Client: The target is a GAF domain-containing protein from an Actinomycetes bacterium.

Target sequence: MAGEQVERAAAALEQEQTVSGLLTTACRELVEAFDAGACVVSRVVGDLLVLLAEFSREERPAGLGHEYLISDYPLTAETIAVGEPRAVSLLDESPEPMEAALLRSFGFESLLMVCLPSGESCWGLVEIYANGKAFDEEQGAVAGEIAALTGRRLERIEAS

Starting minibinder: NKELIERAFIALGAWIDANKGDPKFDKLVAWYIDYLLSRLKEAGVSDEEIEEVRKEMERIVKEN

Backbone model:
């Protein structure tokens, strides 16, 4: 099941010829893989997240993907700095307040964050939003694999 | 307003760098500039200053 999701995403990502198409396809594959509500990909530039792609299963919430200062969001900052997946849910006993407020503002209950790697750093941030569930460690690993595939395809597109 | 405008230029640079190979680039970048300027207007940047920022953003696009 997890391997099938990664293989399906790999095939879809390989067909993309533009950065915009690649990142949107990555978002769609992640939303479908986790039965999530939305996914965004942002470029990490210093302390700024710059929205590059979005896919929402339903109507996109107002404000989703707006530029944020990374330093305002401790769990987000940790994800980017460490490069390991992080999850937060309103269903948690004591969720990180800043990300929890973000979730409430968008009408989602759970967030999974993974780096989109390119070269040796966190080139971008992938954010996956869902209701009715929290994300687990296996989903973090699958999202990380799809993000890594996306980063490798991105490098080939930019090298062309 | 200075920091907000600086962030908008950083965002434009990053967006251009990611999208400049796209065959629809000219249409997409025009939309993106409008988006960034609408965010500055919502934040209280004057119409006069927004027009100055638009001209500079368009110059940057032409250089790339």

Consultant: Every structure and outcome here is predicted, and none is measured.

Client: What does A14V+R39K do to the binder?

Consultant: It is computed to be favorable and becomes the running best. On the first helix, V14 keeps alanine's contacts with target R43 and V50 and also reaches V45. On the second, K39 gives up arginine's contacts with target H66 and E67. Fuller hydrophobic packing may explain the gain, though neither swap is isolated.

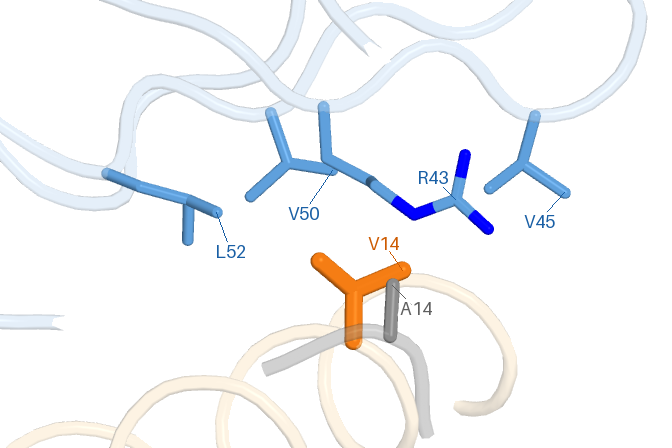
A14V by target R43, V45 and V50, with the old side chain gray, the new orange and target residues blue. Each close-up shows one of several predicted models, with close polar atoms joined by dashes; the description keeps to bonds found in a majority of the models.

Client: And A18G+G21A+Y35F?

Consultant: That design is computed to be strongly unfavorable. G18 loses alanine's packing on target L52, and glycine may also loosen the helix. In the loop, A21 only grazes target T18, while F35 on the second helix settles against target G63 and H66.

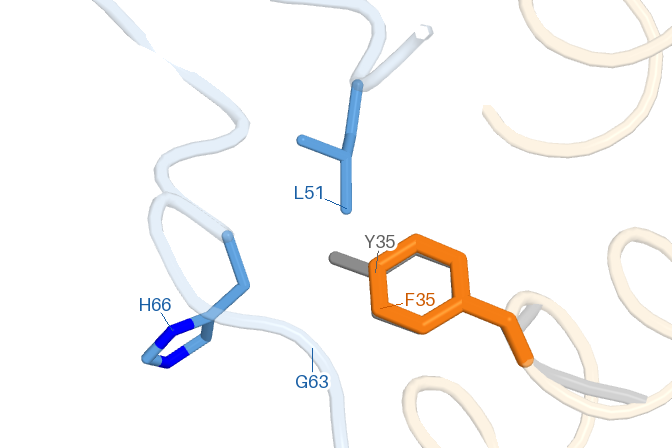
Y35F near target G63 and H66, with the old binder overlaid on the new pose.

Client: How about R7E+A18L?

Consultant: The pair is computed to be very unfavorable. Binder position 7, on the first helix, leaves target L69, and the pose shifts. L18 keeps target L52 and reaches W123, so either its bulk or the charge reversal could be responsible.

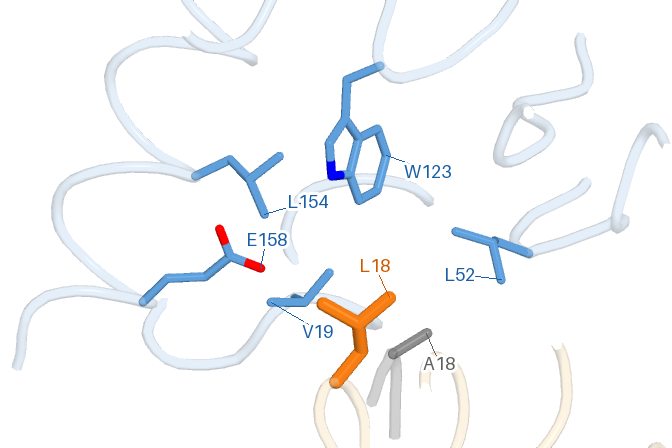
A18L among target V19, L52 and W123.

Client: What about A11S+W15R, both on the first helix?

Consultant: It is computed to be unfavorable. S11 still meets target V50, while R15 keeps tryptophan's contact with target L52 and adds backbone hydrogen bonds to L51 and L52. Polar groups may be costly on this greasy surface.

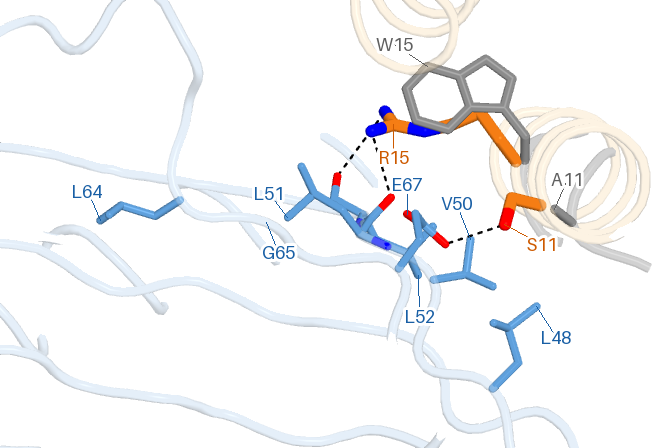
W15R and A11S near target V50, L51 and L52.

Client: Does L28I+Y35Q change anything?

Consultant: Yes, it is computed to be favorable, and both swaps join the running best. Neither new second-helix residue holds a lasting contact, and the old Y35 only skimmed target G65 to E67. The benefit may be indirect: binder W15 gains a hydrogen bond to the target's L51 backbone, and K39 gains one to H66.

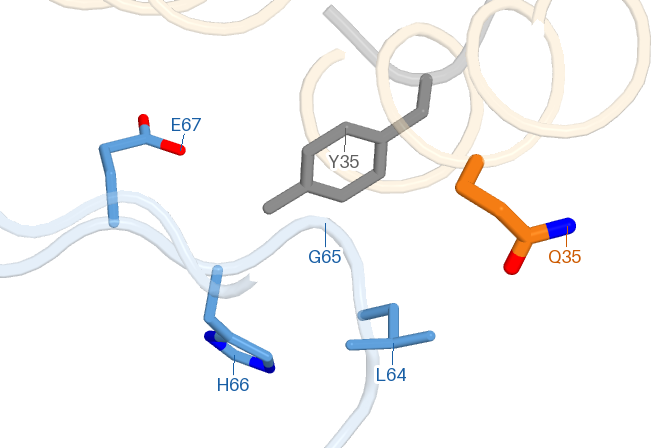
Y35Q beside target G65, H66 and E67.

Client: And W15L+N19F+Y32G?

Consultant: Computed to be favorable, this design takes over as the running best. L15 gives up target L51 and L52 to lie on L64 and G65, while G32 vacates G65. Where asparagine merely brushed target S20, F19 covers V19, S20 and L52. The swaps seem to fit together, redistributing hydrophobic bulk. Binder R7 also gains a salt bridge to target E67, and D22 a hydrogen bond to the S20 backbone.

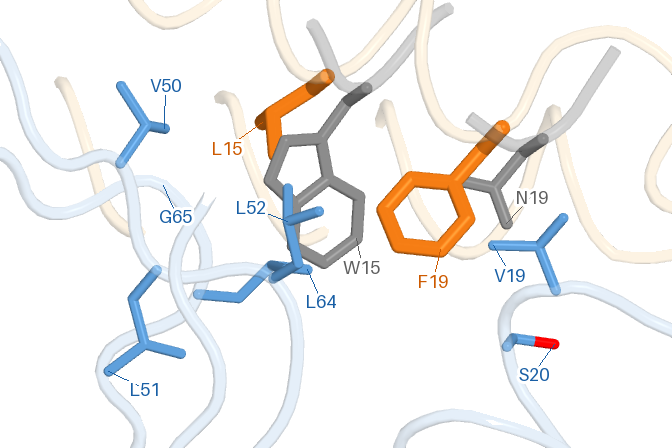
W15L and N19F by target V19, S20, L52 and L64.

Client: What happens with L15F+I28L+K39R?

Consultant: The combination is computed to be unfavorable. F15 moves from target L64 and G65 to V50 and L52, and L28 rests on S20. R39 lies against target Y68 instead of pairing with E67 as lysine now does. Binder R7 loses its E67 bridge too, so missing charge pairs may be the cost.

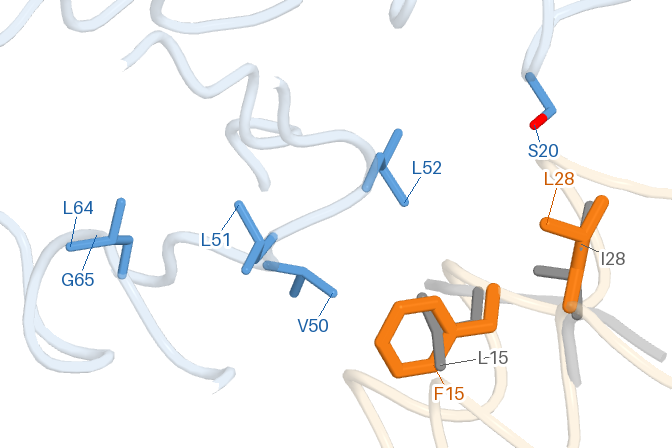
L15F and I28L near target S20, V50, L52 and L64.

Client: And V14A+L15F+F19K?

Consultant: It is computed to be strongly unfavorable. No reliable pose emerges, so the new contacts are unknown. Binder V14 and F19 both cover hydrophobic patches in the running best, and shrinking one while charging the other plausibly undermines that packing.

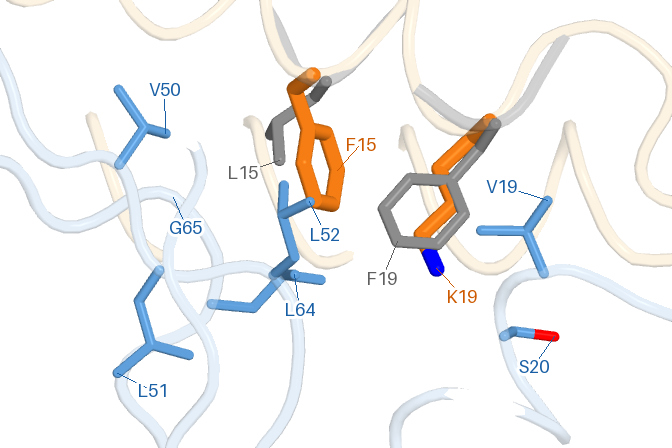
F19K and L15F laid onto the earlier pose, by target V19, L52 and L64.

Client: How does R7L+P23T fare?

Consultant: These swaps are computed to be highly unfavorable. Leucine cannot form arginine's bridge to target E67 and lies on V45, G46 and L48 instead. In the loop, T23 loses proline's contact with target T18. The binder shifts, pulling its A11 and V14 off target V50.

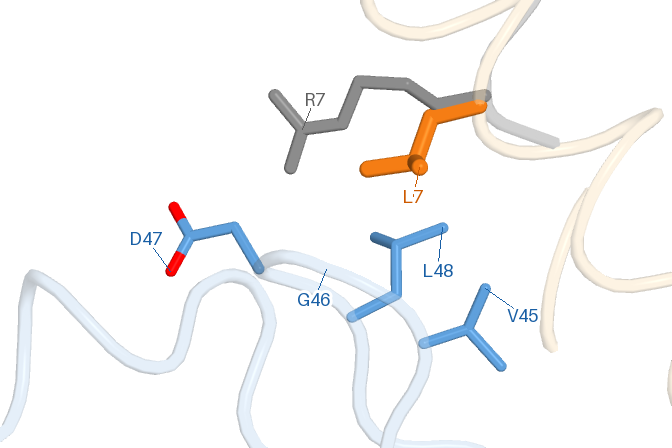
R7L near target V45, G46 and L48, with the old binder overlaid on the new pose.

Client: What of F19Y+G32Y?

Consultant: That is computed to be unfavorable. Y19 hydrogen-bonds to the target's L52 backbone but stops packing on V19 and L52. Y32 occupies target L64 and G65, and binder L15 loses G65, which suggests crowding. The R7 salt bridge disappears as well.

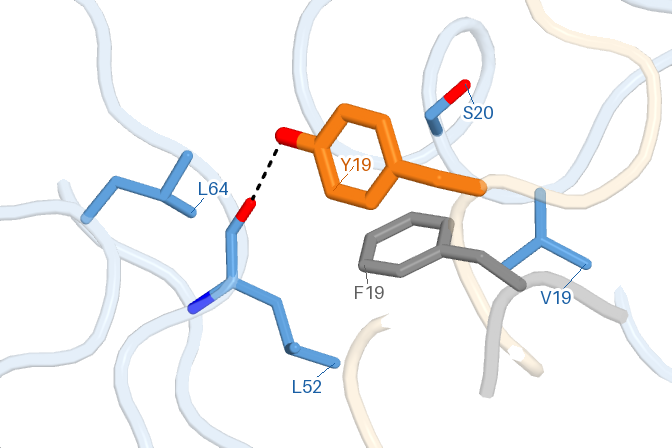
F19Y by target V19, S20 and L52.

Client: And L15R+F19R?

Consultant: The double swap is computed to be very unfavorable. The arginines hydrogen-bond to the target backbone at L51 and L52, and R15 pairs with target E67 while binder R7 lets go. These polar contacts apparently cannot replace the lost packing on target V19, L52 and L64.

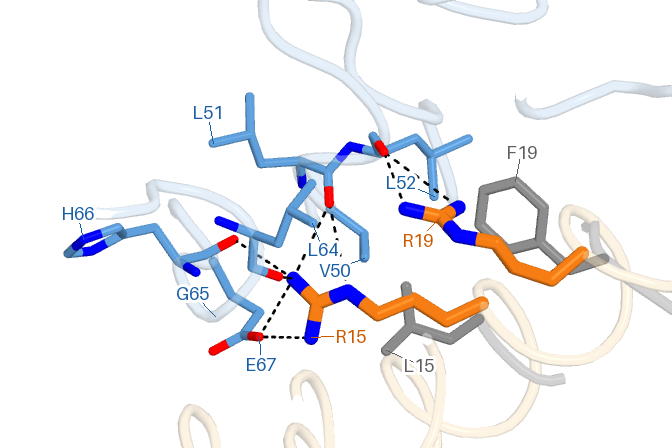
L15R and F19R near target L51, L52 and E67.

Client: What comes of V14L+K24R?

Consultant: It is computed to be strongly unfavorable. L14 meets the same target residues as valine, and R24 in the loop loses only a glancing contact with target S20. Those contacts explain little, but binder F19 comes off target V19 and L52, perhaps because the larger leucine nudges the helix.

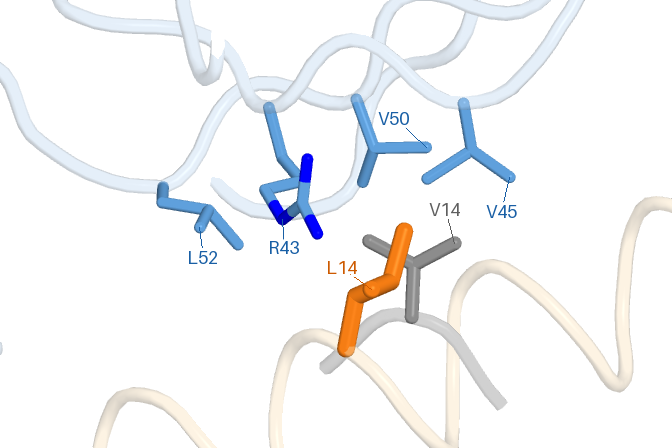
V14L against target R43, V45 and V50.

Client: And R7N+D22N+Q35K?

Consultant: This design is computed to be unfavorable. The pose changes, with N7 leaving target E67 and L69 for V45. N22 loses aspartate's hydrogen bonds to target V19 and S20. K35 trades target L64 and H66 for a salt bridge with E67, which seemingly fails to compensate.

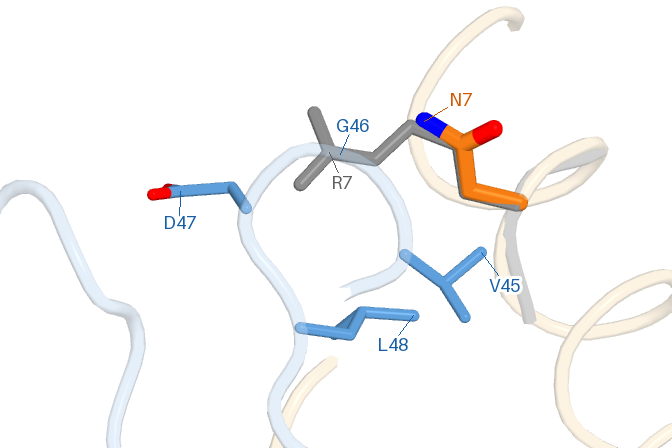
R7N near target V45, with the old binder overlaid on the new pose.

Client: What about R7E+F19E+K24D?

Consultant: Together they are computed to be highly unfavorable. The binder sits differently, with E7 by target G46 and D47 and neither E19 nor D24 holding a contact. Repulsion from target E67 and the loss of the F19 ring are both plausible causes.

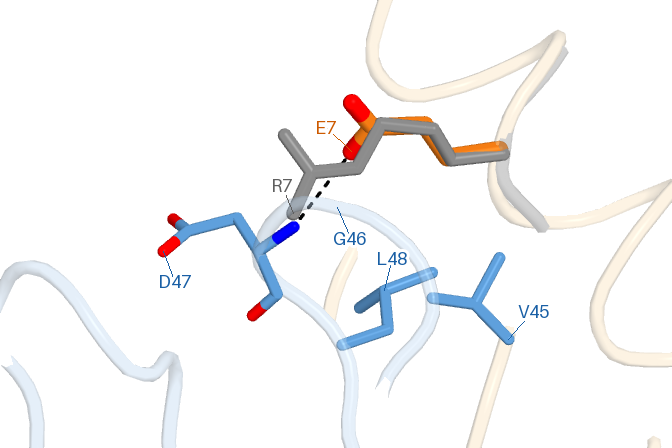
R7E near target G46 and D47, with the old binder overlaid on the new pose.

Client: And R7I+F19S+W31N?

Consultant: That trio is computed to be very unfavorable. I7 rests on target L48 and Y68, without the salt bridge. S19 abandons the target's V19 and L52 patch, and N31 on the second helix loses tryptophan's packing on target A62 and L64. Removing two aromatic side chains probably contributes to the shifted pose.

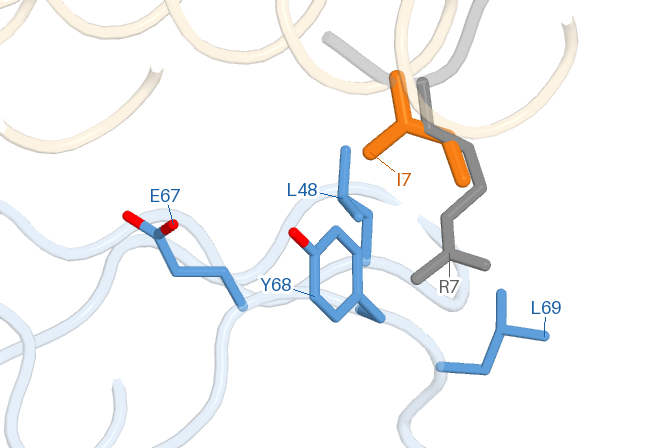
R7I among target L48, E67 and Y68.

Client: How about D22A+K39Q?

Consultant: It is computed to be strongly unfavorable, and no dependable pose is found. Alanine cannot make aspartate's side-chain hydrogen bonds around target V19 and S20, and glutamine lacks lysine's charge for target E67. Both may be anchors, but their effects cannot be separated.

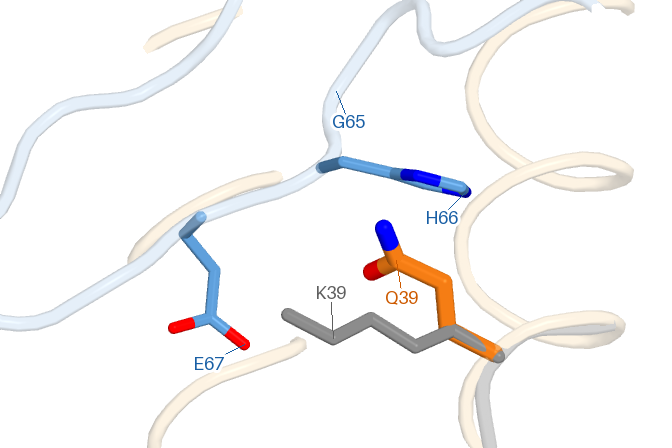
K39Q laid onto the earlier pose, by target G65, H66 and E67.

Client: Which design comes out ahead overall?

Consultant: The one carrying A14V+W15L+N19F+L28I+Y32G+Y35Q+R39K. It is computed to be far more favorable than the start, with a confidently predicted interface.

Its sequence: NKELIERAFIALGVLIDAFKGDPKFDKIVAWGIDQLLSKLKEAGVSDEEIEEVRKEMERIVKEN

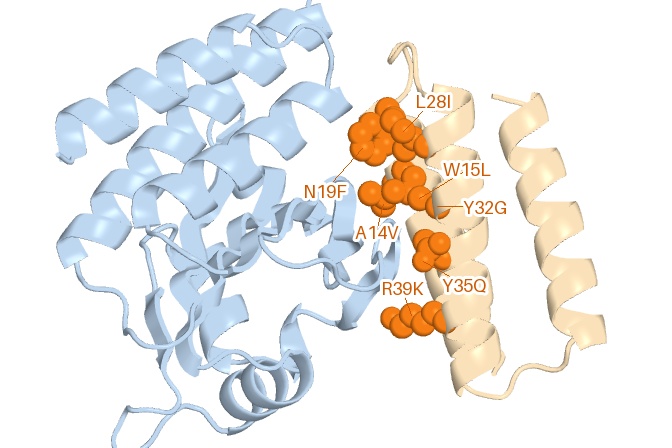
The whole complex, target pale blue and binder pale orange, with side chains that differ from the start as orange spheres.

Client: So what does this target want from a binder?

Consultant: Because the swaps come in groups, single-position preferences are inferences. The predictions favor a closely fitted hydrophobic face: binder V14 on target R43, V45 and V50, L15 on L64 and G65, F19 on V19 and L52, and W31 on A62 and L64. Small alanines suit binder positions 11 and 18, and G32 seems to leave room for L15.

Around that face, they favor positive binder residues R7 and K39 pairing with target E67, D22 hydrogen-bonding at target V19 and S20, and Q35 against L64 and H66. They argue against charges at binder positions 15 and 19, extra bulk at 14, 18 or 32, and giving up those polar anchors.